# Nanobody substitutions against an OB domain-containing protein

The target was an OB domain-containing protein from a Candidatus Pacearchaeota archaeon.

Target sequence: MPDEIKKRFTAFKLSLGLLSQGTIDFEQERFSRLILNNKEIVRVNIIATVVDKFVNEQGSYASVTIDDGTGNIRVKVFSDNIAMLKDLQLGDTLLVIGLLRHYNNELYILPEIIKQVDPRWLLARKLELQKEYGPSYETAMQKDTMSKASKPPQSSLSASSHTLSSPEPEITEEKIVDFIEPKEKTLREQVLEIIKEYEKEEGIDVDKLIMSLKAPVDNINSTIIELLEEGTIFEPRPGRLRIL

Starting nanobody, numbered sequentially along the chain: QVQLVESGGGPVEAGGSLRLSCAASGRTSRILEMAWFRQAPGKEREFLSVLDVYGPDTSIADSVKGRFTMSRDPAKITVYLQMNGLKPEDTAVYYCAAISDVYGYSPYDEDTVDDWGQGTQVTVSS

All structures and binding outcomes described here were computational predictions, and none was measured experimentally.

## 1. S59D

Ser59, in CDR2 of the binder, lay at the edge of contact with target Gln28 and Arg30. Aspartate was predicted to weaken binding, and the parent sequence was kept. The mutant could not be placed reliably on the target, so its contacts offered no explanation.

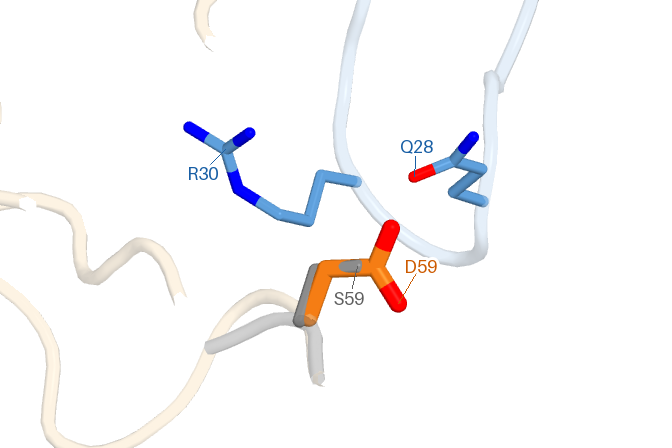
S59D near target Gln28 and Arg30, overlaid on the parent complex, with the old side chain gray, the new one orange and target residues blue. Here and below, any dashes link polar atoms that lie close in one sampled model; the discussion ignores those that don't recur across predictions.

## 2. V113W

In CDR3, binder Val113 formed a backbone hydrogen bond to target Lys6. The tryptophan mutant was less likely to bind, by the model, and was set aside. Its binding orientation was uncertain, leaving it unclear whether the bulky indole had disturbed that bond.

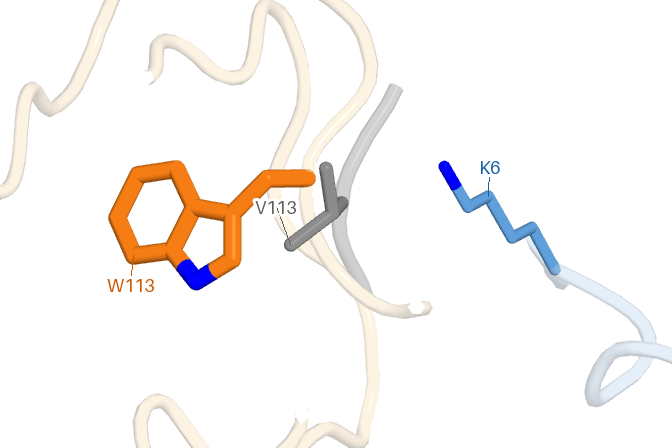
V113W beside target Lys6.

## 3. E33D + G104E

Binder Glu33 (CDR1) formed a salt bridge with target Arg30, while Gly104 (CDR3) only grazed target Phe9. Predicted affinity increased greatly, and the double mutant became the parent sequence.

Asp33 paired with both Arg30 and Arg101 of the target. Glu104 lay against target Lys7 and Phe9 and made a main-chain hydrogen bond with the Lys7 backbone. Binder Tyr103 and Pro107 also gained contacts with target Arg8 and Glu27, respectively. Both acids plausibly suited their basic surroundings, but this mutant could not separate their contributions.

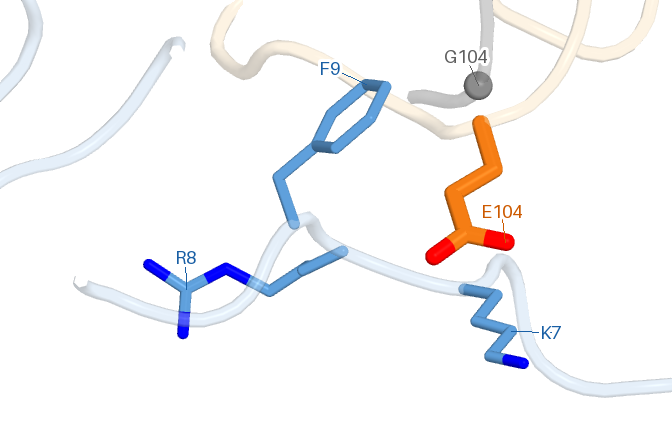
G104E with target Lys7, Arg8 and Phe9, the parent overlaid on the mutant complex.

## 4. G55L

Binder Gly55, in CDR2, made only marginal contact with target Tyr103. Leucine was predicted to be highly advantageous and was carried forward. Its side chain nestled against Phe78, Tyr103 and Tyr108 on the target's strands, and binder Asp57 gained a salt bridge with target Arg30. The leucine probably buried an aromatic patch that glycine, having no side chain, had left uncovered.

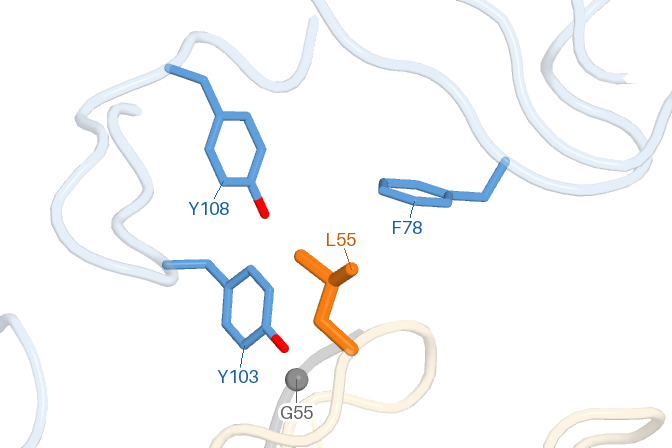
G55L with target Phe78, Tyr103 and Tyr108.

## 5. P107E

Binder Pro107, in CDR3, rested against target Glu27. Glutamate was predicted to be tolerated but offered no advantage, so proline stayed. The substitution brought two negative charges together, the binder shifted, and its Tyr105 lost a hydrogen bond to the backbone of target Ile5. The contacts did not explain why this cost so little.

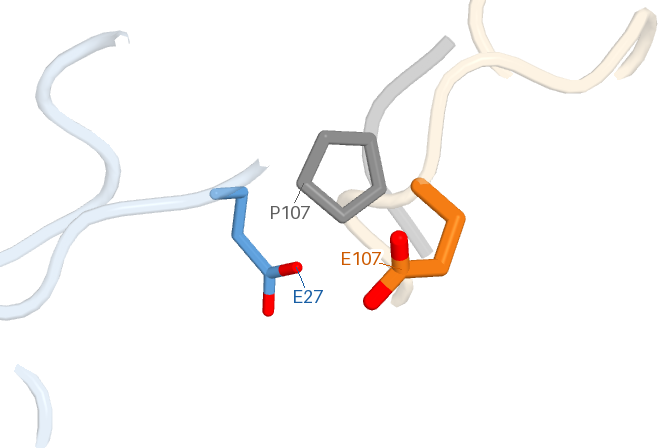
P107E beside target Glu27, the parent overlaid on the mutant complex.

## 6. Y103S

The binder's Tyr103, in CDR3, lay along target Lys6 and Arg8. With serine, predicted affinity decreased, and the parent sequence was retained.

Ser103 reached only Lys6, and the binder moved. Although its Thr112 gained a backbone hydrogen bond to Lys6, its Asp101 no longer packed against target Arg8, and Glu104 lost both packing and backbone bonding with target Lys7. Tyrosine may have helped seat the whole loop along this basic segment.

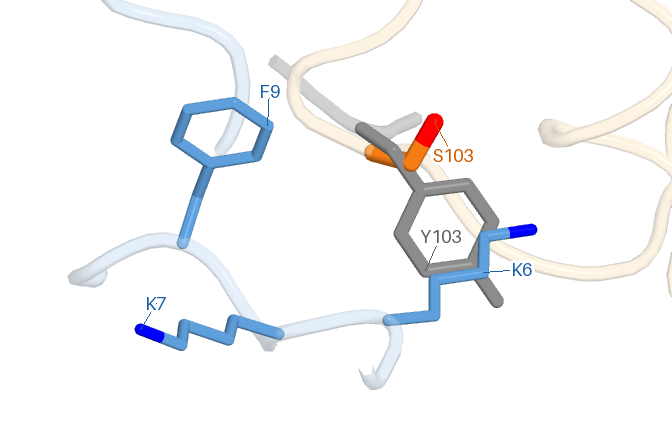
Y103S with target Lys6, Lys7 and Phe9, the parent overlaid on the mutant complex.

## 7. Y108S

Binder Tyr108, also in CDR3, leaned on target Gln28. Serine left predicted affinity essentially unchanged and was not adopted. Ser108 made no persistent contact with the target, while binder Glu104 gained a salt bridge with target Lys7. Either the ring had contributed little or the new ion pair offset its loss.

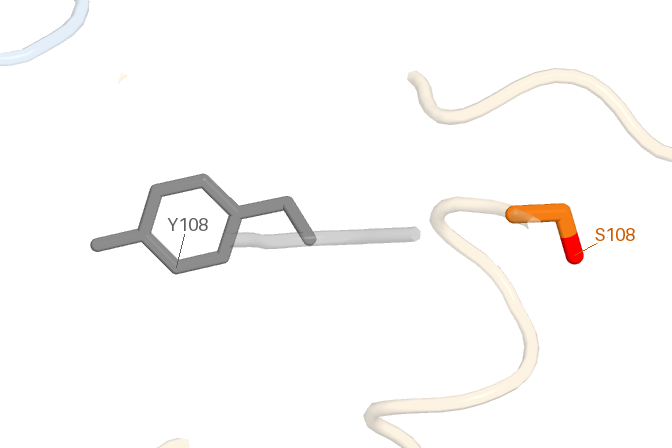
Y108S with the parent overlaid on the mutant complex, and no target residue near enough to be drawn.

## 8. V102A

Binder Val102, in CDR3, contacted a hydrophobic cluster of target Phe9, Val42 and Leu99. Alanine was predicted to strengthen binding, and this mutant became the parent sequence.

Ala102 still touched Leu99 and now formed a hydrogen bond between its backbone and that of Phe9. Binder Glu104 gained a salt bridge with target Lys7, although binder Tyr105 lost its bond to the backbone of target Ile5. The smaller side chain probably let the two main chains approach while preserving some hydrophobic contact.

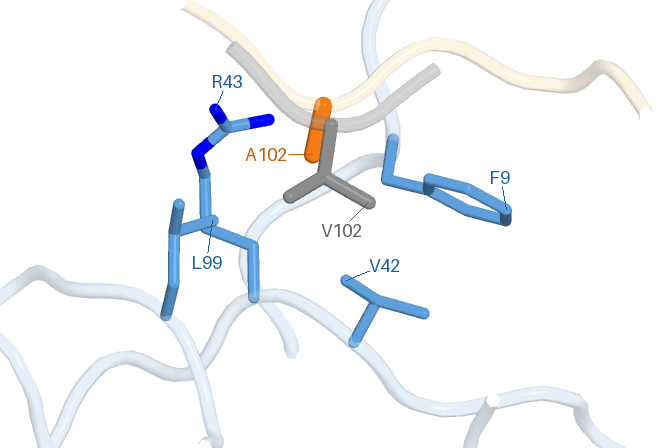
V102A with target Phe9, Val42, Arg43 and Leu99, the parent overlaid on the mutant complex.

## 9. L55F

Binder Leu55 covered the aromatic patch of target Phe78, Tyr103 and Tyr108. Phenylalanine was predicted to be damaging, so leucine remained. The ring touched the same residues, but binder Asp57 lost its packing and salt bridge with target Arg30. The larger, flatter side chain may have displaced the neighboring part of CDR2, suggesting that shape mattered as well as hydrophobicity.

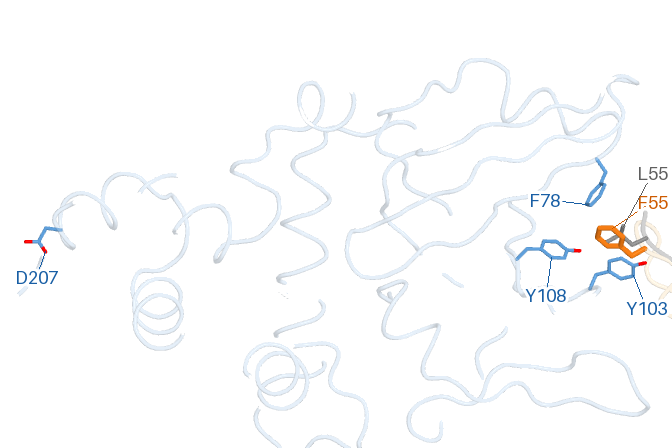
L55F with target Phe78, Tyr103 and Tyr108.

## 10. Y54S + T58Y

In CDR2, binder Tyr54 sat against target Phe78, and Thr58 just brushed target Arg30. The double mutant was much less likely to bind, by the model, and was discarded.

Ser54 still touched Phe78, whereas Tyr58 found no lasting partner. Binder Leu55 lost contact with target Phe78 and Tyr108, and binder Asp57 stopped packing against Arg30. CDR2 appeared to have loosened from the aromatic patch, though either substitution could have been responsible.

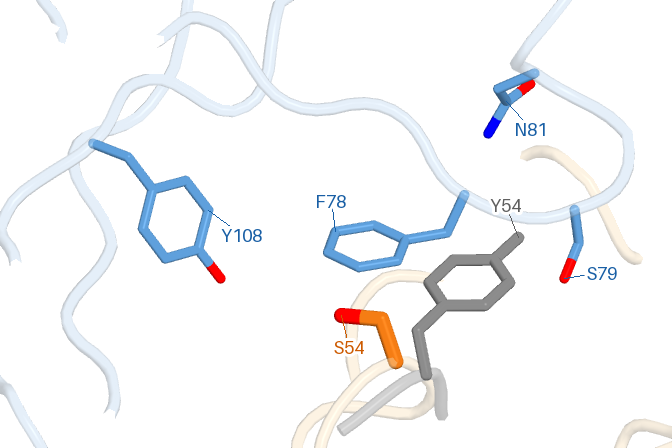
Y54S with target Phe78, Ser79, Asn81 and Tyr108.

## 11. A102G + Y105K

Binder Ala102 was backbone-bonded to target Phe9 and touched Leu99, while Tyr105, further along CDR3, lay against target Lys6. Predicted affinity decreased sharply, and neither substitution was kept.

Gly102 retained only a glancing contact with Phe9, and Lys105 made a backbone hydrogen bond to target Arg33. The binder shifted, bringing its own Arg30 near the similarly charged target Arg8. Its Tyr103 lost contact with target Lys6 and Lys7, and its Asp101 lost packing with Arg8. Greater loop flexibility, added positive charge near a basic surface, or both could have accounted for the result.

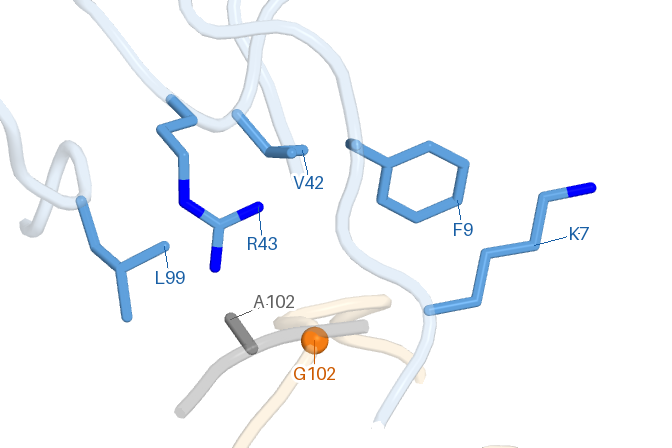
A102G with target Lys7, Phe9, Val42, Arg43 and Leu99.

## 12. Y103F

In the parent sequence, binder Tyr103 now spanned target Lys6, Lys7 and Arg8. Phenylalanine, which lacks only the hydroxyl group, was predicted to weaken binding severely and was rejected.

Phe103 touched the same residues, but the binder settled differently. The salt bridge from binder Glu104 to target Lys7 disappeared, as did the contacts of binder Tyr105 with target Lys6 and binder Pro107 with target Glu27. A polar ring tip may have suited these charged neighbors, but the contacts did not explain the size of the effect.

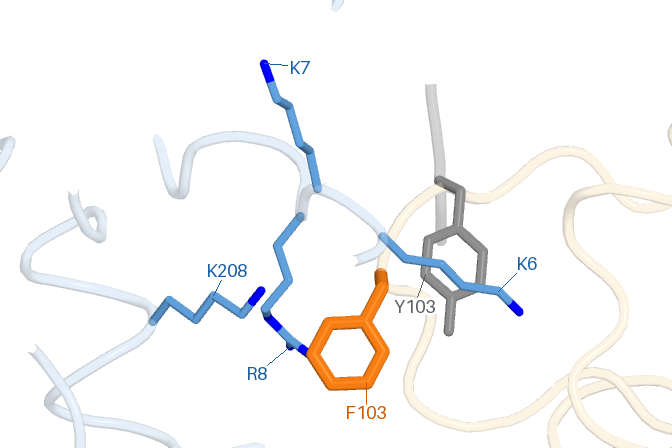
Y103F with target Lys6, Lys7 and Arg8, the parent overlaid on the mutant complex.

## 13. D57I

Binder Asp57, in CDR2, contacted target Arg30 and Tyr103 and formed a salt bridge with the arginine. Replacing it with isoleucine decreased predicted affinity, so aspartate was retained. Ile57 preserved both packing contacts but could not form the ion pair, which suggested that the negative charge was the useful feature here.

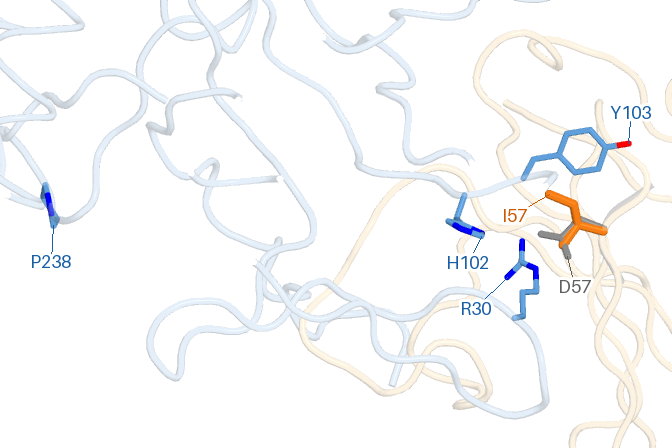
D57I with target Arg30, His102 and Tyr103.

## 14. E104G

Binder Glu104 engaged target Lys7 through a backbone hydrogen bond, a salt bridge and packing, and also touched target Phe9. Restoring the original glycine was predicted to be highly damaging, and the parent sequence stood.

Gly104 scarcely reached either residue. The binder moved, its Arg27 and Arg30 meeting target Asn219 and Asp218, respectively. Lost interactions included those of binder Ser59 with target Gln28, binder Ala102 with the Phe9 backbone, and binder Tyr105 with target Lys6. Because Asp33 was still present, this mutant isolated Glu104 as important in this background, probably as an anchor for CDR3.

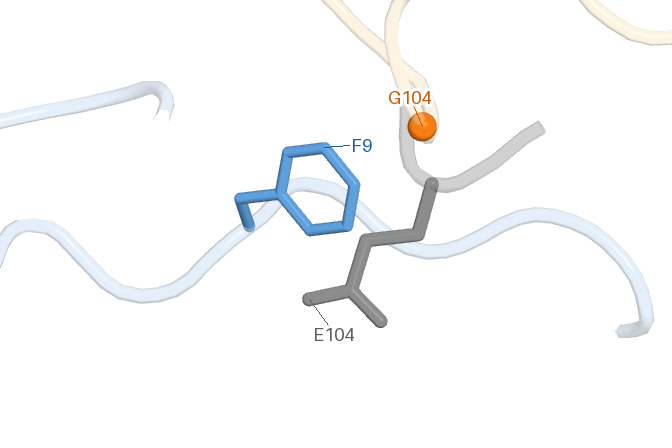
E104G near target Phe9, the parent overlaid on the mutant complex.

## 15. Y54D + Y103H

Binder Tyr54 contacted target Phe78, and binder Tyr103 lay across target Lys6, Lys7 and Arg8. The pair of substitutions was predicted to weaken binding and was not carried forward.

Asp54 stayed against Phe78, but His103 reached only Lys6. The binder shifted, and its Glu104 lost the salt bridge with Lys7. A charge beside a hydrophobic ring and reduced coverage of the basic segment were both plausible causes, and they could not be distinguished.

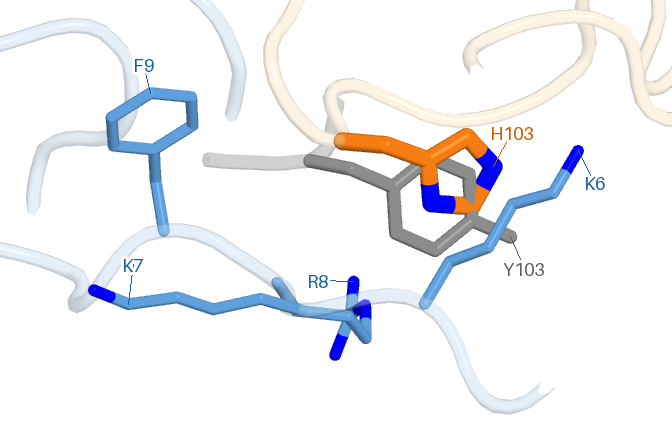
Y103H with target Lys6, Lys7, Arg8 and Phe9.

## Final design and target preferences

The best design carried E33D + G55L + V102A + G104E. It had a confidently modelled interface and was predicted to bind far more strongly than the starting nanobody.

Final sequence: QVQLVESGGGPVEAGGSLRLSCAASGRTSRILDMAWFRQAPGKEREFLSVLDVYLPDTSIADSVKGRFTMSRDPAKITVYLQMNGLKPEDTAVYYCAAISDAYEYSPYDEDTVDDWGQGTQVTVSS

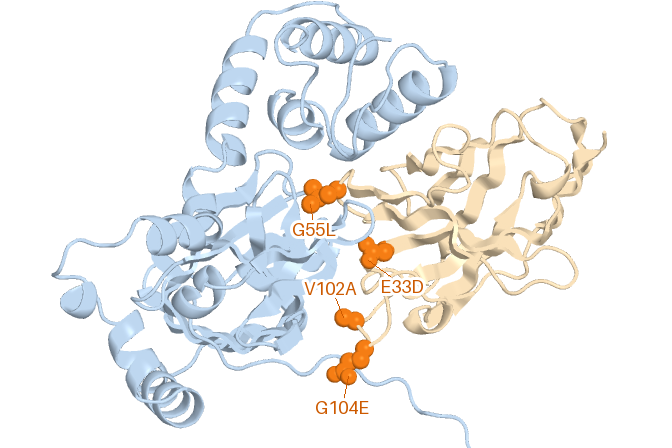
The final complex, with the target pale blue, the binder pale orange and the side chains that differ from the start shown as orange spheres.

The predictions favored acidic binder residues facing the target's basic side chains. Asp33, Asp52 and Asp57 engaged target Arg30 and Arg101, Asp101 paired with target Arg8 and Arg43, and Glu104 paired with target Lys7. Of these, only Asp57 and Glu104 were tested individually, and both mattered.

Along the target's Lys6 to Phe9 loop, the model preferred close backbone pairing, with a small alanine at binder position 102, tyrosine at 103 and glutamate at 104. On the aromatic patch of target Phe78, Tyr103 and Tyr108, it preferred leucine at binder position 55 to glycine or phenylalanine. Binder positions 107 and 108 each tolerated the substitution tried.

The predictions argued against replacing binder Tyr103, even with phenylalanine, against removing the acids at 57 or 104, and against aspartate at 59 or tryptophan at 113. They also disfavored replacing Tyr54 and introducing Tyr58, Gly102 or Lys105, although those substitutions were assessed only in pairs.